Editing a minibinder against the antirestriction protein ArdA

The starting design was a 93-residue minibinder modelled against ArdA from a Bacillota bacterium. Its third strand paired with an exposed target strand, while its first helix lay across a hydrophobic patch rimmed with acidic residues. All structures and outcomes here were predictions, with no measured affinities behind them.

Target sequence: MDGIDEELFIQDIEGIYDRSVNWDYMNPENLFNTLYESGVLTNDYKYKELCAFLEVKNYDDFEELVKNRGENWDDNVNLWSGFTWEDYGKEMLDCCGYNIPEHLLDFFDLERYGKYCGDYNVYECENGLIEIY

Starting binder sequence: MPPYRLEERRSPDGERVIVDLAVYVEDPGGRPLRVDVQFISRDPVIARIRAARAVIALAAQVYMRRRARSGRSRSSEEDGRFLASLPEILELP

Edited positions belong to the binder and their contact partners to the target. Each mutant was built on and compared with the template, the best design up to that point.

The first mutant combined R16T and R65K. R16, in a loop, had hydrogen-bonded to the backbone of M1 and I4; R65, on the first helix, had rested on V21 and formed salt bridges with D61 and E63. The pair was expected to reduce affinity sharply, and no reliable complex emerged. Lysine keeps the charge but lacks arginine's broad hydrogen-bonding head, though the shortened loop residue could equally have been responsible.

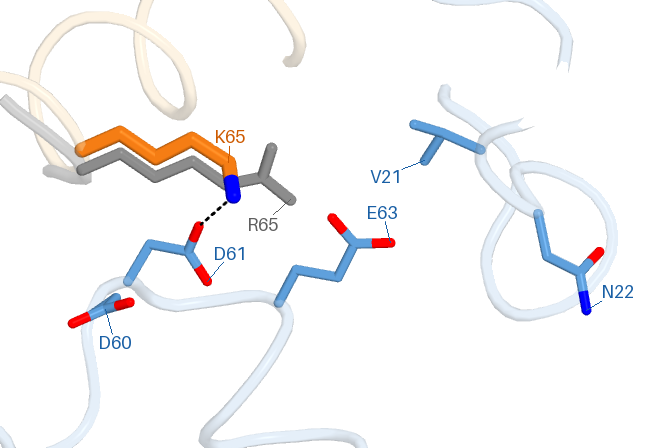
R65K near target V21, D61 and E63, with the old side chain gray, the new one orange and target residues blue. These views use one predicted model apiece and draw its polar contacts as dashes; the text follows the consensus of the predictions, so the two can differ.

M64E and A68R altered the first helix, where M64 had packed against L50, D61 and F62, and A68 against D60. Expected affinity fell steeply, leaving no credible pose. A carboxylate among hydrophobic groups and beside D61 is a plausible cause, but the edits were not separated.

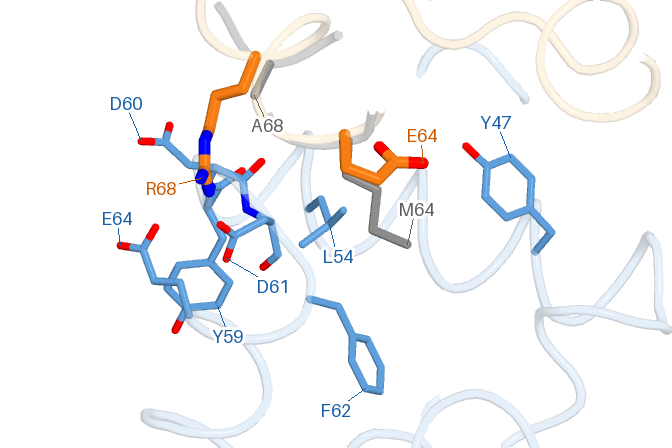
M64E and A68R laid onto the template's pose, near target D60, D61 and F62.

Next, R50Y replaced an arginine that bridged to E6 and E29, while M64R revisited the same methionine. A large reduction in affinity was expected, and the binder could not be placed with confidence. Tyrosine cannot form those salt bridges, and a charge of either sign may suit position 64 poorly.

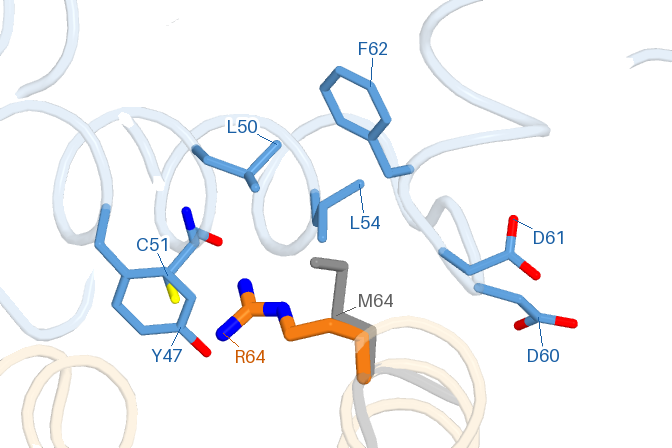
M64R laid onto the template's pose, near target L50, D61 and F62.

R65E, alone, reversed the charge facing D61 and E63. It was expected to reduce affinity greatly and gave no dependable pose, probably because repulsion replaced attraction.

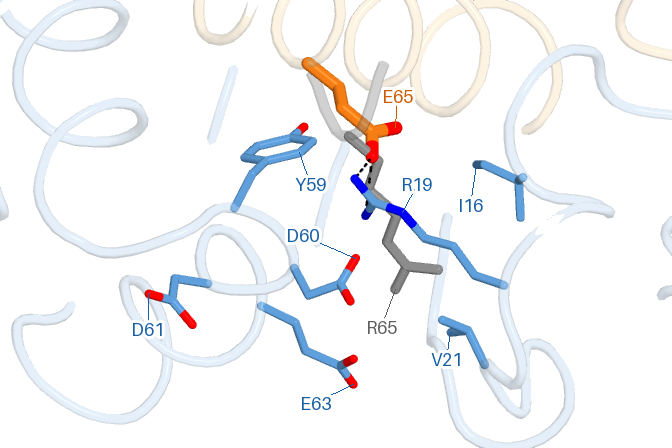
R65E near target V21, D61 and E63.

R16V changed the loop residue that bonded to the target's N-terminal backbone, and V62F enlarged a helix residue that only grazed I13. Together they were expected to cut affinity severely, with no convincing complex. Valine's side chain cannot hydrogen-bond, and phenylalanine may have been too bulky; either could explain it.

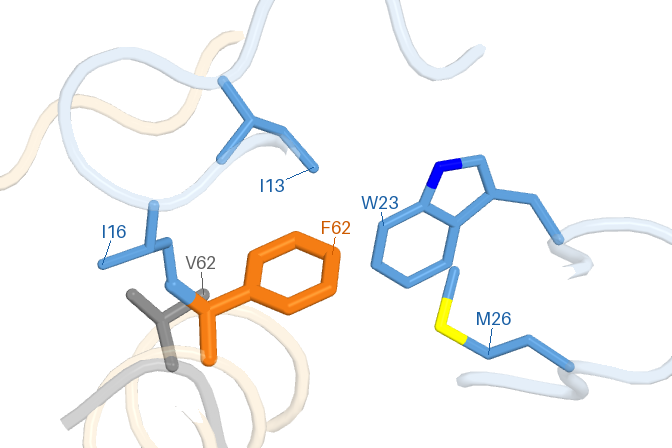
V62F near target I13, I16 and W23.

I40V trimmed a strand residue whose backbone paired with E7 and whose side chain leaned on F9. Expected affinity was essentially unchanged, and the template stayed. The F9 contact disappeared but the backbone pairing survived, suggesting that the main chain mattered more here.

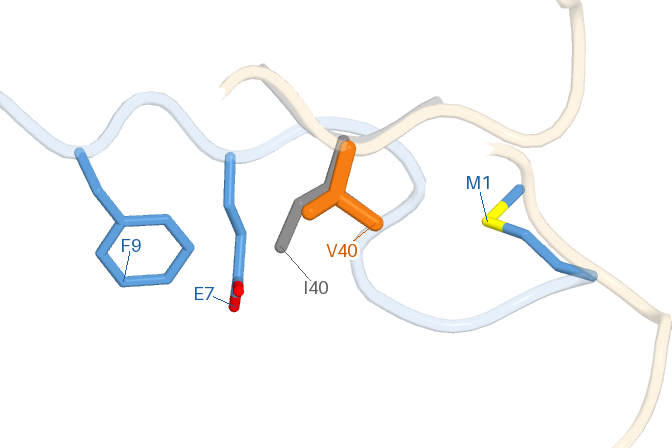
I40V beside target E7 and F9.

R53E changed a first-helix arginine lying against F32. This single edit was expected to reduce affinity heavily, and no trustworthy pose remained. Glutamate offers an aromatic ring less surface than arginine does, and probably also brought negative charge close to E29.

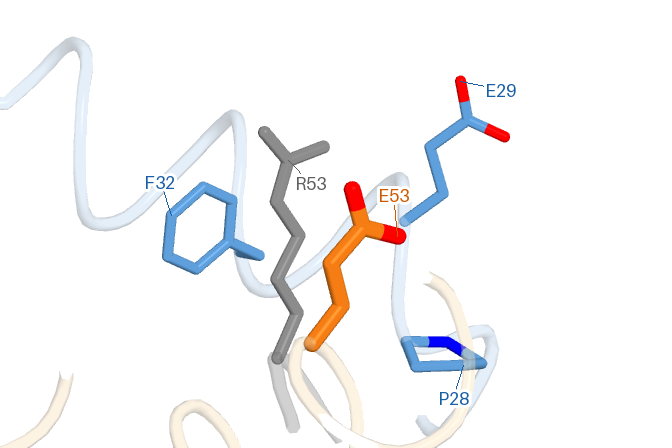
R53E near target E29 and F32.

Q38M came with L83E. Q38 had paired with the backbone of F9 and packed on F9 and Q11, while L83, on the second helix, had touched Y47. The mutant was expected to lose much affinity and had no well-defined placement. Methionine should still allow strand pairing, so the new charge at a hydrophobic contact is the likelier, though unproven, cause.

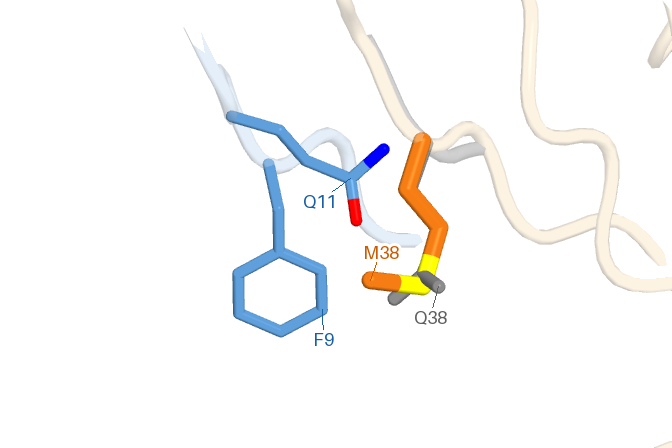
Q38M laid onto the template's pose, beside target F9 and Q11.

A57K and L83I changed an alanine set against L31 and F32, and the leucine on Y47. Again affinity was expected to drop sharply, without a reliable complex. Lysine probably could not fit where a methyl group had sat, although position 83 may also require leucine's particular shape.

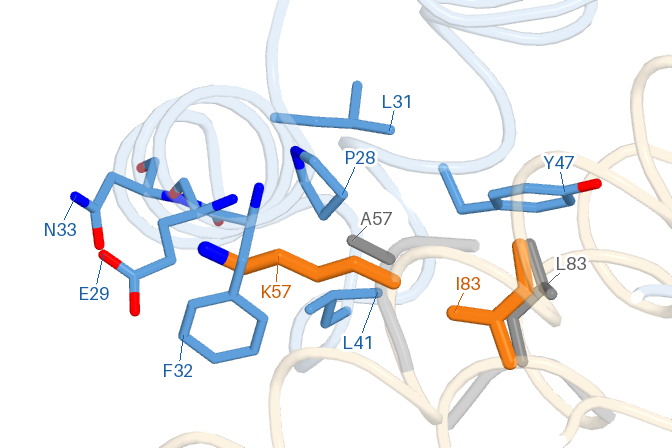
A57K and L83I laid onto the template's pose, near target L31, F32 and Y47.

R65A removed most of the side chain that reached V21, D61 and E63. A large fall in expected affinity followed, and the pose became uncertain. Since no repulsion had been introduced, the arginine itself appeared to be contributing.

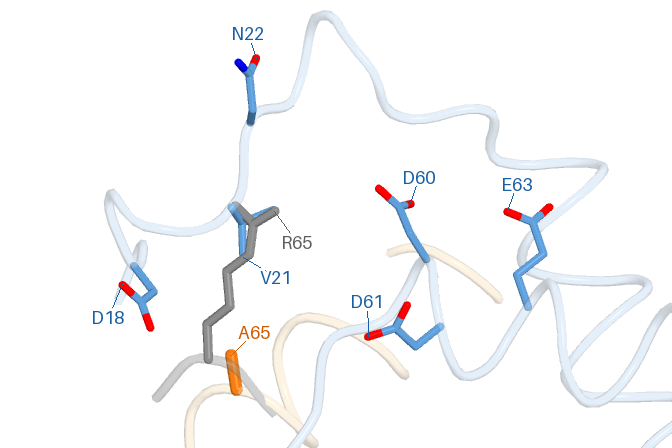
R65A near target V21, D61 and E63.

R74P and E78D lay at the periphery: R74, in a loop, had brushed E126, and E78, on the second helix, had no persistent partner. The pair was expected to enhance affinity and became the template. Neither position gained a contact. Elsewhere, binder L90 settled onto F32, while R65 lost V21, S76 lost C51 and E77 stopped packing on K48. Proline may have stiffened the loop and shifted the second helix, but the contacts offered no clear explanation.

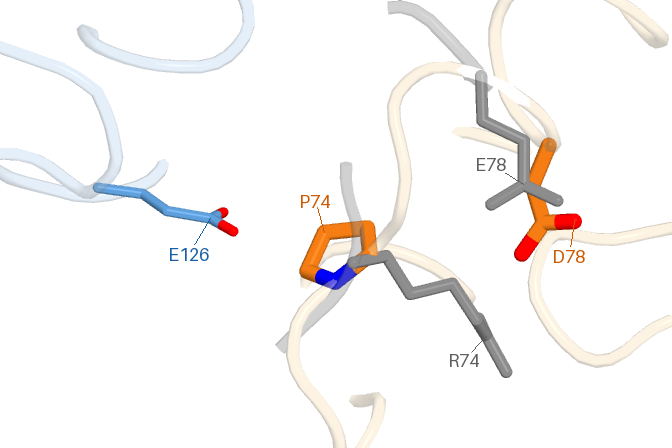
R74P and E78D, shown with target E126.

On that template came I46V and P87L. I46, in the first helix, had scarcely reached E6, and P87, in the second, had no steady contact. These edits were expected to enhance affinity and were carried forward. V46 now packed on E6 and L87 on L41, although binder M64 drew away from L54 and F62. Leucine plausibly added hydrophobic cover and suited a helix better than proline, but its share was not isolated.

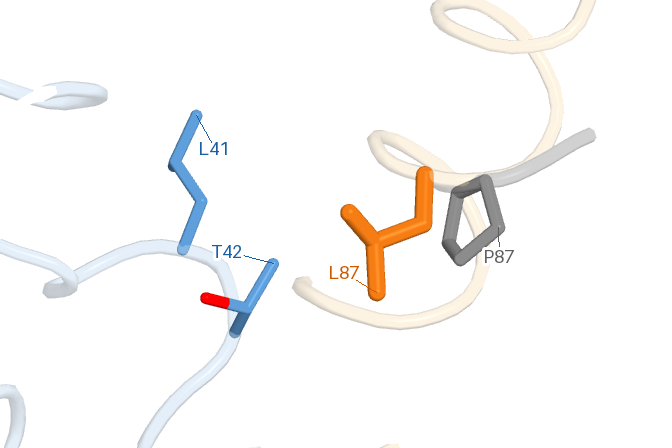
P87L beside target L41 and T42.

R50L and L90W replaced the arginine bridging to E6 and E29 and the leucine on F32. They were expected to reduce affinity drastically, and no confident placement was found. As with R50Y, the salt bridges could no longer form, though tryptophan might also have crowded F32.

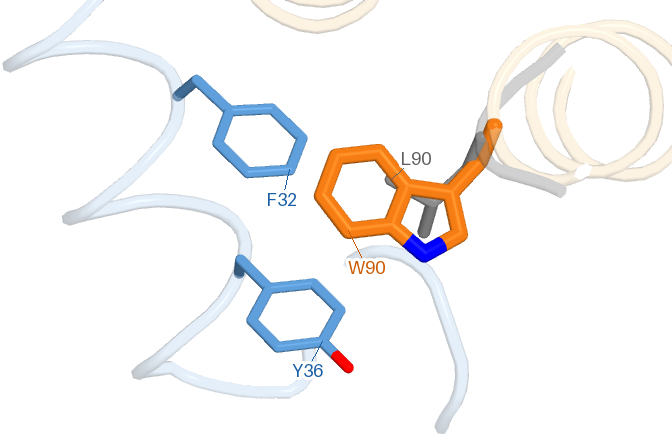
L90W laid onto the template's pose, near target F32 and Y36.

S41Q and L86V changed a strand serine that by now only skimmed D5 and E6, and a second-helix leucine with no lasting target contact. Expected affinity dropped greatly, with no credible complex. The contacts did not explain this; crowding at the strand's end or disturbed packing within the binder were possibilities.

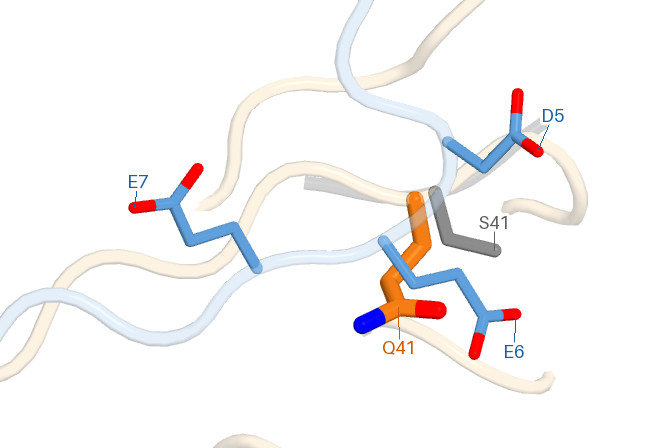
S41Q laid onto the template's pose, near target D5, E6 and E7.

R34Q and V37A both fell on the pairing strand. R34 had formed a salt bridge with D12 and backbone bonds with E14; V37 had packed on L8 and bonded through its backbone to Q11. Affinity was expected to stay about the same, so the template was retained. Q34 merely packed on E14, A37 lightly touched L8, F9 and I10, and binder D36 lost its side-chain contacts with Q11. The remaining strand pairing apparently sufficed.

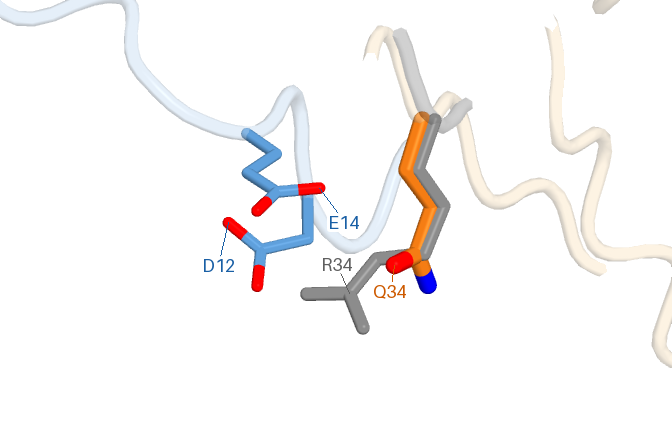
R34Q beside target D12 and E14.

A60F enlarged a first-helix alanine that just reached L35. It was expected to enhance affinity, and this mutant became the template. The ring packed among L35, V40, L41, Y47, L50 and F62, apparently filling a hydrophobic pocket that alanine had left vacant. Binder M64 shifted from L50 to Y47, and R66 came to rest on I16.

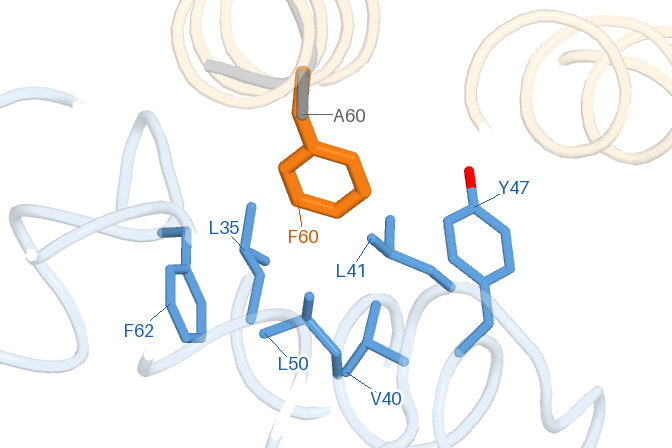
A60F among target L35, V40, L41, Y47, L50 and F62.

I56W, one helical turn away, enlarged a residue packed on F32. This was expected to reduce affinity, and it was not kept. Tryptophan touched L35 and L41 as well as F32, but binder D36 and V37 lost hydrogen bonds to Q11, and L58 lost I13. The extra bulk probably nudged the binder out of its seat.

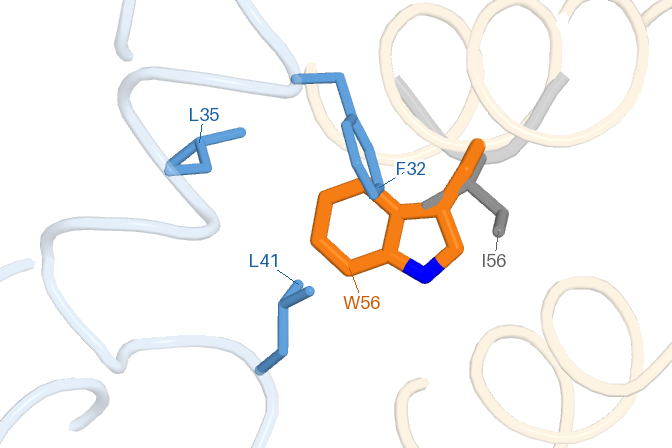
I56W against target F32, L35 and L41.

The best design overall carried I46V, A60F, R74P, E78D and P87L. It had a confidently modelled interface and was expected to enhance affinity greatly over the start.

Final binder sequence: MPPYRLEERRSPDGERVIVDLAVYVEDPGGRPLRVDVQFISRDPVVARIRAARAVIALAFQVYMRRRARSGRSPSSEDDGRFLASLLEILELP

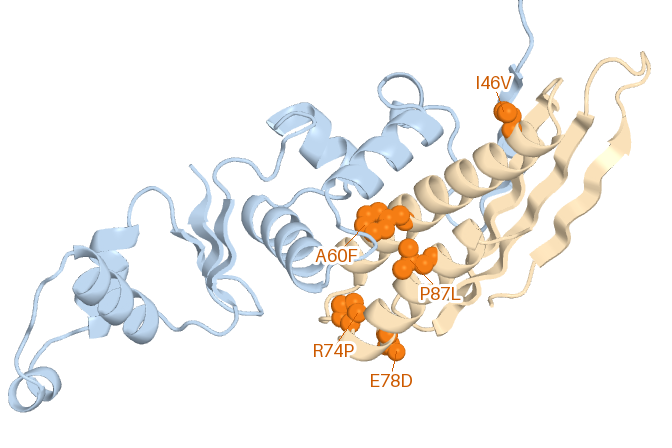
The final complex, with the target pale blue, the binder pale orange and side chains that differ from the start as orange spheres.

Against ArdA, the predictions favored a binder strand at positions 34 to 40 pairing with target E7 to E14, with some side-chain trimming tolerated. They favored phenylalanine at binder position 60 in the pocket around target L35, L50 and F62, and arginine at binder positions 53 and 65, facing F32 and D61. Less certainly, because the evidence came from paired edits, they favored keeping binder R16 and R50, a small residue at 57, methionine at 64, and leucines at 83, 87 and 90 over target Y47, L41 and F32. They argued against acidic side chains near the target's carboxylates, charges in its hydrophobic patch, and tryptophan at binder position 56, where extra contact came at the expense of the fit elsewhere.